Researcher: How does a nanobody cover exposed hydrophobic side chains when acidic and basic groups lie right beside them? That is the problem at this site on an ssDNA-specific exonuclease.

The target sequence, possibly a single domain, is: MLDINKQGMKYALQGQTVTVYEKDEDGNLKFYETEDGEKIYYTHEETGFSEPVDFRANISFDGGEAQNKEYGFNTADFDAVLLTDRGEYPFKKGDVIWLDSEPTKDANGLVDSTSADFTIVGVKPSLYSVKYMLKAVVKEV

The starting nanobody is: QLQLVESGGGLVQAGGSMRLSCAASRNIYGPTMGWHRQAPGKQRELVAKILVNITDYADSVKGRFTISRDNTKNTVYLQMNSLKVEDTAVYYCAARSSSSPEWYWGQGTQVTVSS

Modeller: The structures and binding effects here may be plausible, but all are computed, not measured. Numbering runs sequentially along each chain, without an antibody scheme. The nanobody's CDR2 loop lies across the target's Phe61, Leu99 and Phe118, while CDR1 reaches Asp117 and Lys139, and CDR3 meets Thr75 and Lys135. Each round is compared with the parent, the best design so far.

Researcher: What happens on changing the binder's isoleucine 54 to tyrosine?

Modeller: Ile54, in CDR2, rests against the target's Ile59, Ser60, Phe61 and Leu99. The mutation is predicted to diminish binding sharply. The variant has no reliable placement on the target, so I can only infer that a broad, polar-tipped ring suits this patch less than a compact aliphatic group.

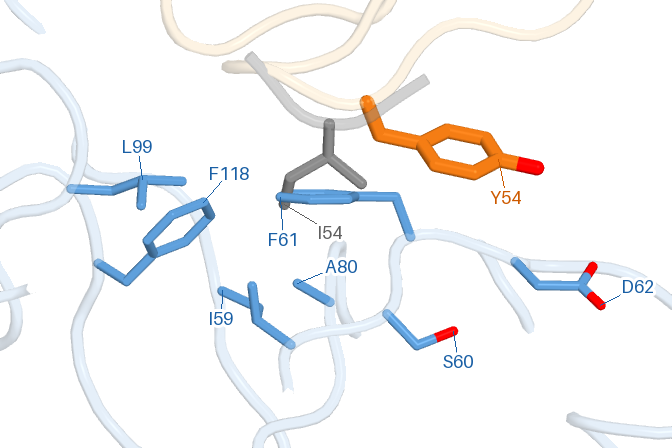
Isoleucine 54 to tyrosine, with the old side chain gray, the new one orange, and target residues including Ile59, Phe61 and Leu99 blue. These views use one predicted model apiece and draw its polar contacts as dashes; the description keeps to bonds found in a majority of the models.

Researcher: And arginine 96 to lysine, in CDR3?

Modeller: Arg96 leans on the target's Thr75. With lysine, the nanobody is much less likely to bind, by the model, and its position becomes uncertain. The positive charge is retained, so arginine's reach or flat guanidinium group may be what matters.

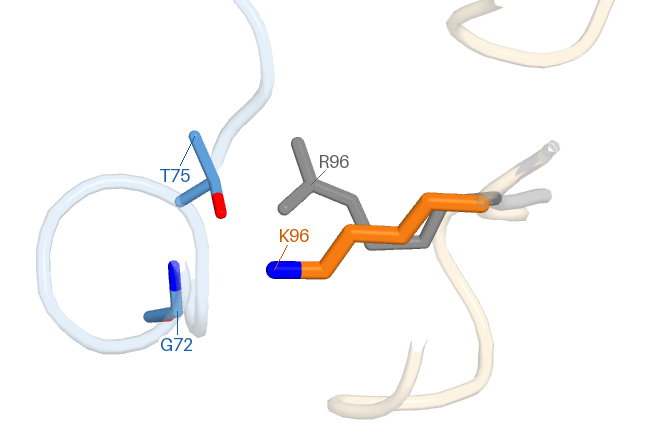
Arginine 96 to lysine, overlaid on the parent's pose near target Gly72 and Thr75.

Researcher: What about threonine 32 to serine?

Modeller: This CDR1 threonine touches the target's Phe61. Serine is predicted to diminish binding. No dependable contacts emerge, but serine keeps the hydroxyl and drops the methyl, which suggests that the methyl helps cover the ring or shape the loop.

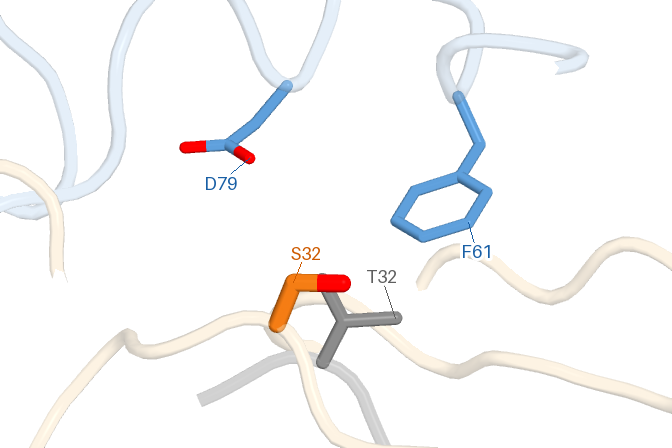
Threonine 32 to serine, beside target Phe61 and Asp79.

Researcher: How does leucine 51 to methionine fare?

Modeller: Leu51 of CDR2 sits among the target's Phe61, Asp79 and Phe118. By the model, the methionine variant is far less likely to bind, and it finds no convincing orientation. Both side chains are hydrophobic, so leucine's branched shape probably fills this space better than a flexible, unbranched chain.

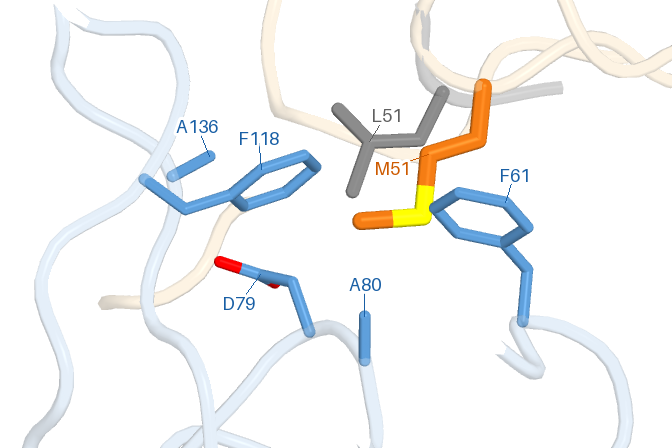
Leucine 51 to methionine, among target Phe61, Asp79 and Phe118.

Researcher: Suppose the mutation is isoleucine 54 to tryptophan.

Modeller: That replaces the side chain lying against target residues Ile59 through Phe61 and Leu99. It is predicted to diminish binding greatly. Where the indole would settle is unclear, but as with tyrosine, excess bulk is a reasonable explanation.

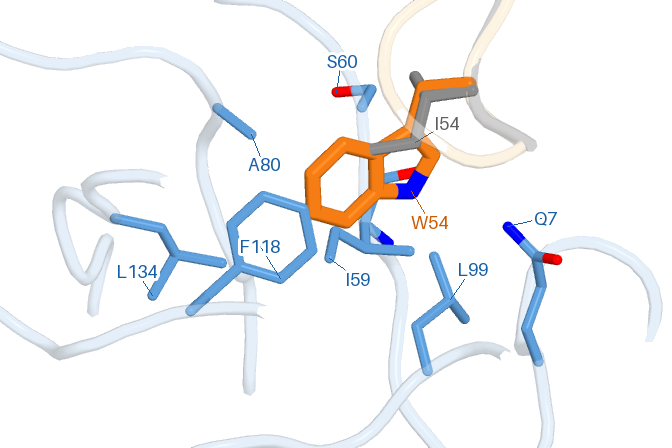
Isoleucine 54 to tryptophan, superimposed on the parent's pose with target Ile59, Ser60, Leu99 and Phe118.

Researcher: Next door in CDR2, what does asparagine 53 to serine do?

Modeller: Asn53 hydrogen-bonds to the target's Gln7 and touches its Leu99. Serine is predicted to boost binding, and this variant becomes the parent. Ser53 gives up both contacts for a hydrogen bond to the target's Asp100. A short hydroxyl donor paired with a charged carboxylate may be worth more than the old pairing of neutral amides.

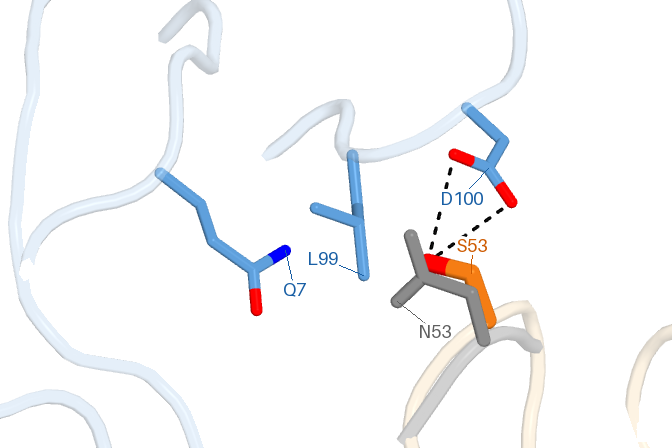
Asparagine 53 to serine, with target Gln7, Leu99 and Asp100.

Researcher: From that parent, what about serine 53 to glycine?

Modeller: This removes the hydroxyl that bonds to the target's Asp100. The result is much less likely to bind, by the model, so serine stays. Gly53 still reaches Asp100 through its backbone, but the binder's Ile54 loses contact with target Leu99. The missing hydroxyl and a looser turn could both contribute.

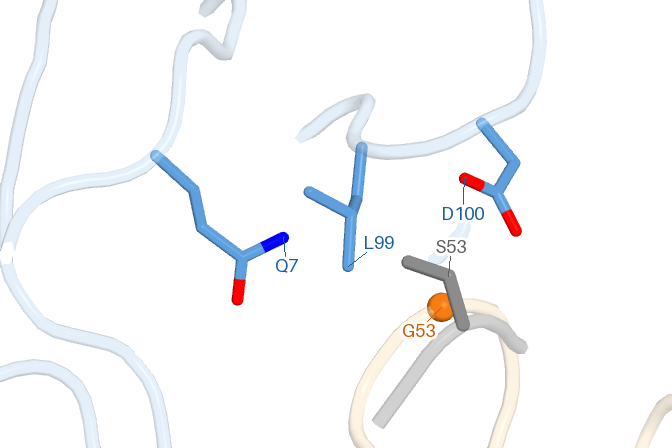
Serine 53 to glycine, near target Gln7, Leu99 and Asp100.

Researcher: And isoleucine 50 to tyrosine?

Modeller: Ile50, also in CDR2, only grazes the target's Phe61. Tyrosine here is predicted to diminish binding severely, leaving no trustworthy arrangement of the complex. So faint a contact does not explain the loss. Perhaps the isoleucine supports the loop from within the nanobody.

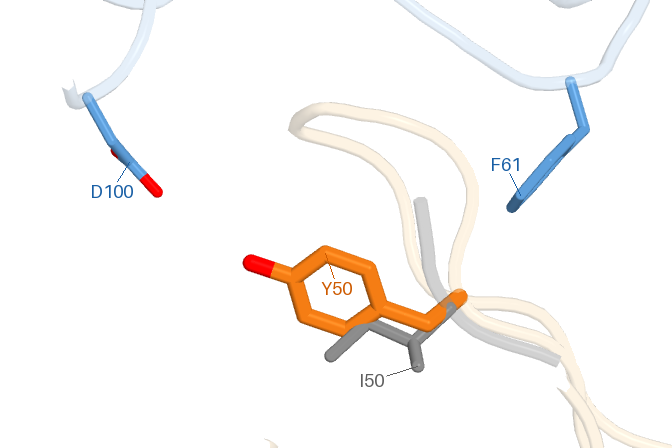
Isoleucine 50 to tyrosine, laid over the parent's pose with target Phe61 and Asp100.

Researcher: What comes of lysine 49 to tryptophan?

Modeller: Lys49, at the start of CDR2, lies against the target's Phe61. The model makes this variant far less likely to bind and cannot place it with confidence. Lysine's slender chain can bend along an aromatic ring, whereas a rigid indole may crowd it.

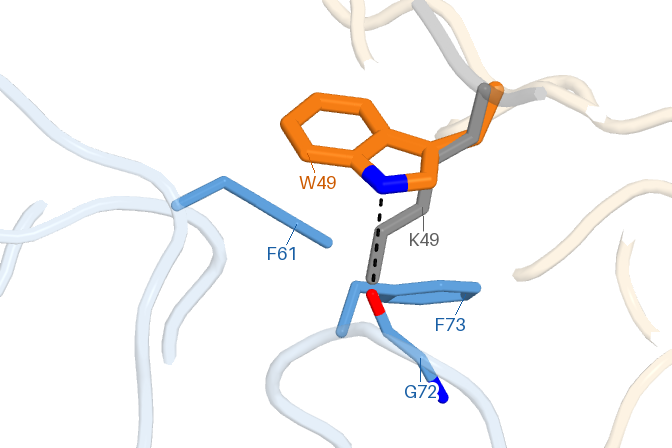
Lysine 49 to tryptophan, with target Phe61, Gly72 and Phe73.

Researcher: How about aspartate 56 to leucine?

Modeller: Asp56 is another CDR2 neighbour of the target's Phe61. The swap is predicted to diminish binding strongly. No clear pose results, and the old contact does not say why, since leucine would ordinarily suit a phenyl ring. The carboxylate may help organize the nanobody's own surface or keep this edge solvated.

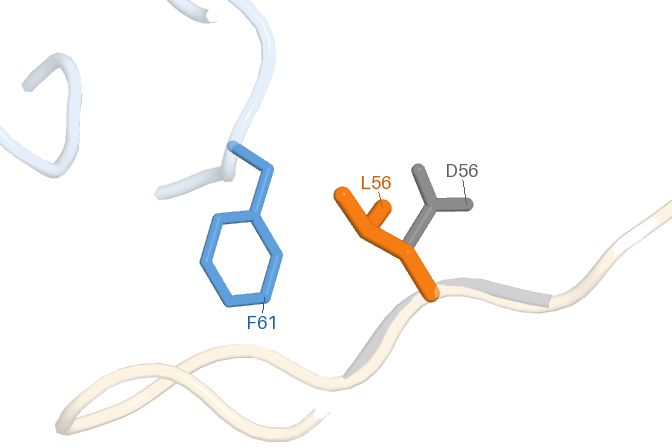
Aspartate 56 to leucine, overlaid on the parent's pose beside target Phe61.

Researcher: What does the round with isoleucine 54 to arginine show?

Modeller: In the Ser53 parent, Ile54 touches the target's Phe118 as well as Ile59, Ser60, Phe61 and Leu99. Arginine leaves the nanobody much less likely to bind, by the model. Its contacts cannot be assigned reliably. Like the aromatics, it is larger than isoleucine, and burying its charge in a mostly nonpolar patch probably adds a further cost.

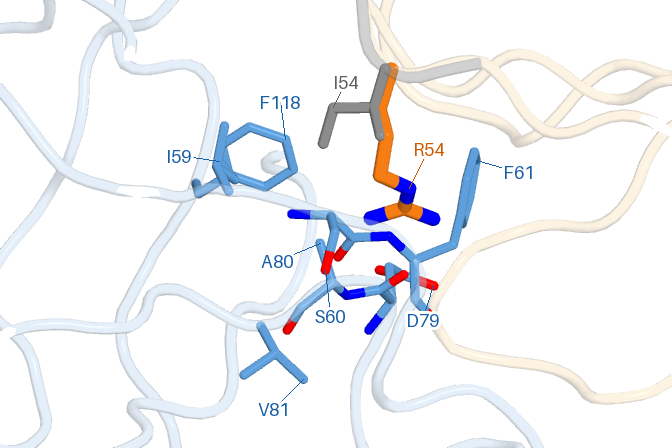
Isoleucine 54 to arginine, superimposed on the parent's pose among target Ile59, Phe61, Asp79 and Phe118.

Researcher: And lysine 49 to tyrosine?

Modeller: Here a phenol replaces the lysine resting on target Phe61. This is predicted to diminish binding by a wide margin, with no settled docking geometry. Taken with tryptophan, it suggests that aromatic stacking cannot make up for lysine's flexibility or charge.

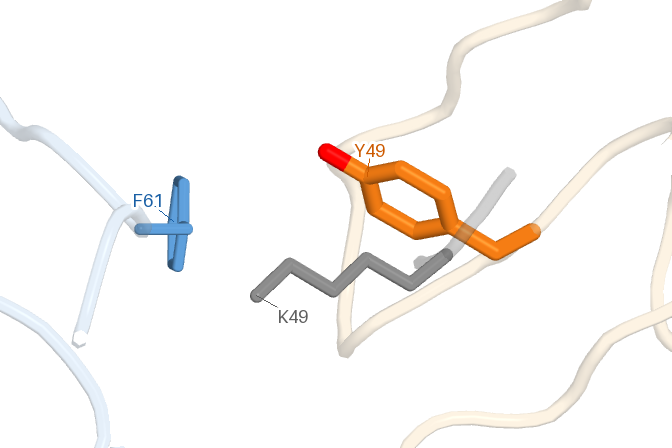
Lysine 49 to tyrosine, next to target Phe61.

Researcher: Back in CDR1, what about threonine 32 to alanine?

Modeller: Thr32 still contacts the target's Phe61. By the model, the alanine variant is far less likely to bind, and its interface is unresolved. Alanine lacks both of threonine's branches, while serine lacks only the methyl. Both groups may therefore contribute, although those two rounds have different parents.

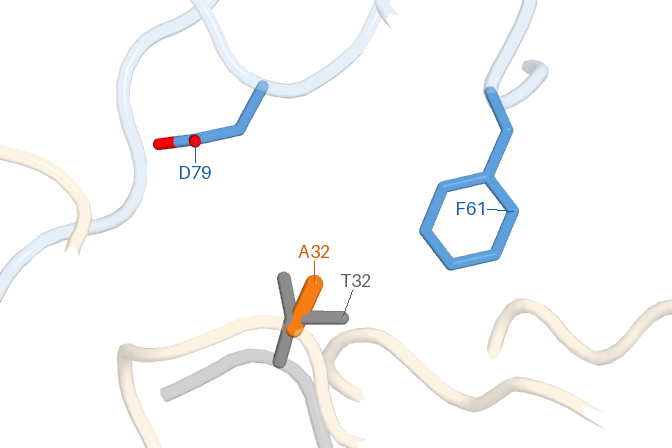
Threonine 32 to alanine, with target Phe61 and Asp79.

Researcher: What does isoleucine 54 to tryptophan do with Ser53 in place?

Modeller: The isoleucine being replaced nestles between the target's Ile59 to Phe61 stretch, Leu99 and Phe118. Tryptophan is again predicted to diminish binding greatly, and again no credible pose appears. The smaller neighbour at position 53 apparently does not make room for it.

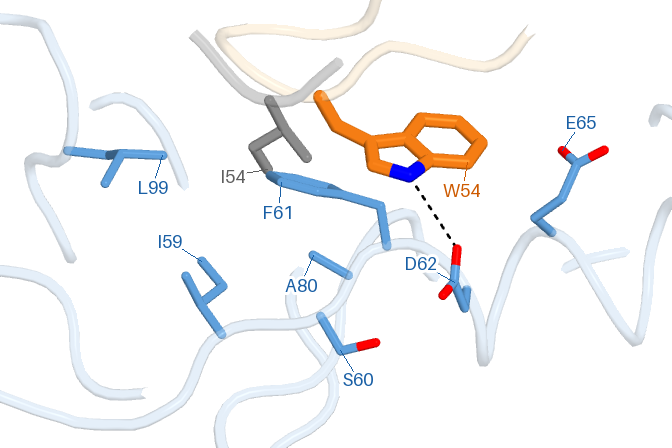
Isoleucine 54 to tryptophan, near target Ile59, Ser60, Phe61 and Leu99.

Researcher: How does proline 31 to tyrosine turn out?

Modeller: Pro31, in CDR1, has no consistent contact with the target. The mutation is predicted to boost binding substantially and is carried forward. Tyr31 only brushes the target's Val138, while the binder's Ser53 gains a backbone hydrogen bond to target Asp100. The tyrosine's own contact hardly explains the gain. Removing proline's backbone constraint may let the loops seat better, but this round cannot separate losing proline from gaining tyrosine.

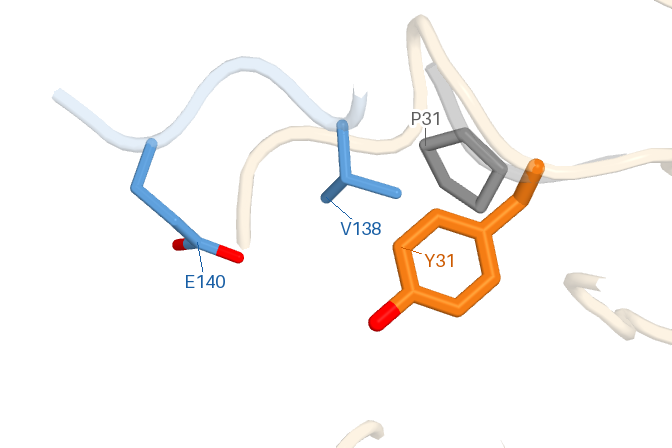
Proline 31 to tyrosine, with target Val138 and Glu140.

Researcher: Which design comes out best overall?

Modeller: The one combining asparagine 53 to serine with proline 31 to tyrosine. It is far more likely to bind than the start, by the model, though its predicted interface is only moderately confident.

Its sequence is: QLQLVESGGGLVQAGGSMRLSCAASRNIYGYTMGWHRQAPGKQRELVAKILVSITDYADSVKGRFTISRDNTKNTVYLQMNSLKVEDTAVYYCAARSSSSPEWYWGQGTQVTVSS

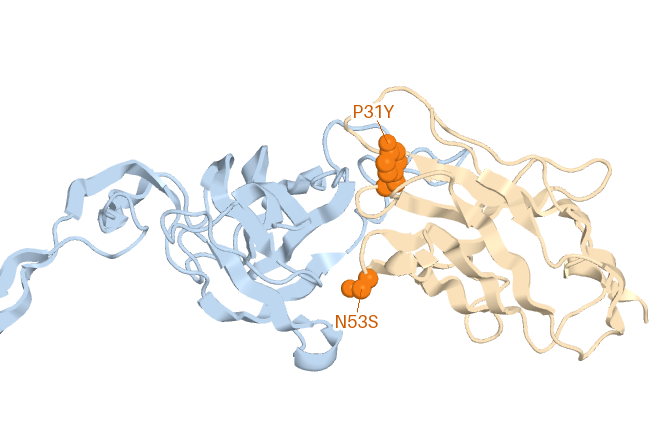
The whole final complex, with the target pale blue, the binder pale orange, and the changed side chains Tyr31 and Ser53 as orange spheres.

Researcher: So what does this target want from a binder?

Modeller: The predictions favor compact, branched hydrophobic side chains at the centre. The binder's Leu51, Val52 and Ile54 together cover the target's Phe61, Leu99 and Phe118, while its Thr32, Lys49 and Asp56 surround Phe61 with polar or charged groups.

Around that core, binder hydroxyls meet target carboxylates: Ser53 with Asp100, Tyr29 with Asp117, and Ser98 with Asp79. Ser98 also bonds to target Lys135, and the binder's Asn27 to the backbone of target Lys139. Binder positions 27, 29, 52 and 98 are never varied, so their value rests on modelled contacts alone.

The predictions also favor tyrosine over proline at 31, and arginine over lysine at 96, though neither is a main contact in the final complex. They argue against aromatics at 49, 50 and 54, arginine at 54, methionine at 51 and leucine at 56, and against trimming Thr32 or Ser53. What they favor overall is a closely fitted aliphatic centre, with hydrogen-bond donors facing the acidic rim.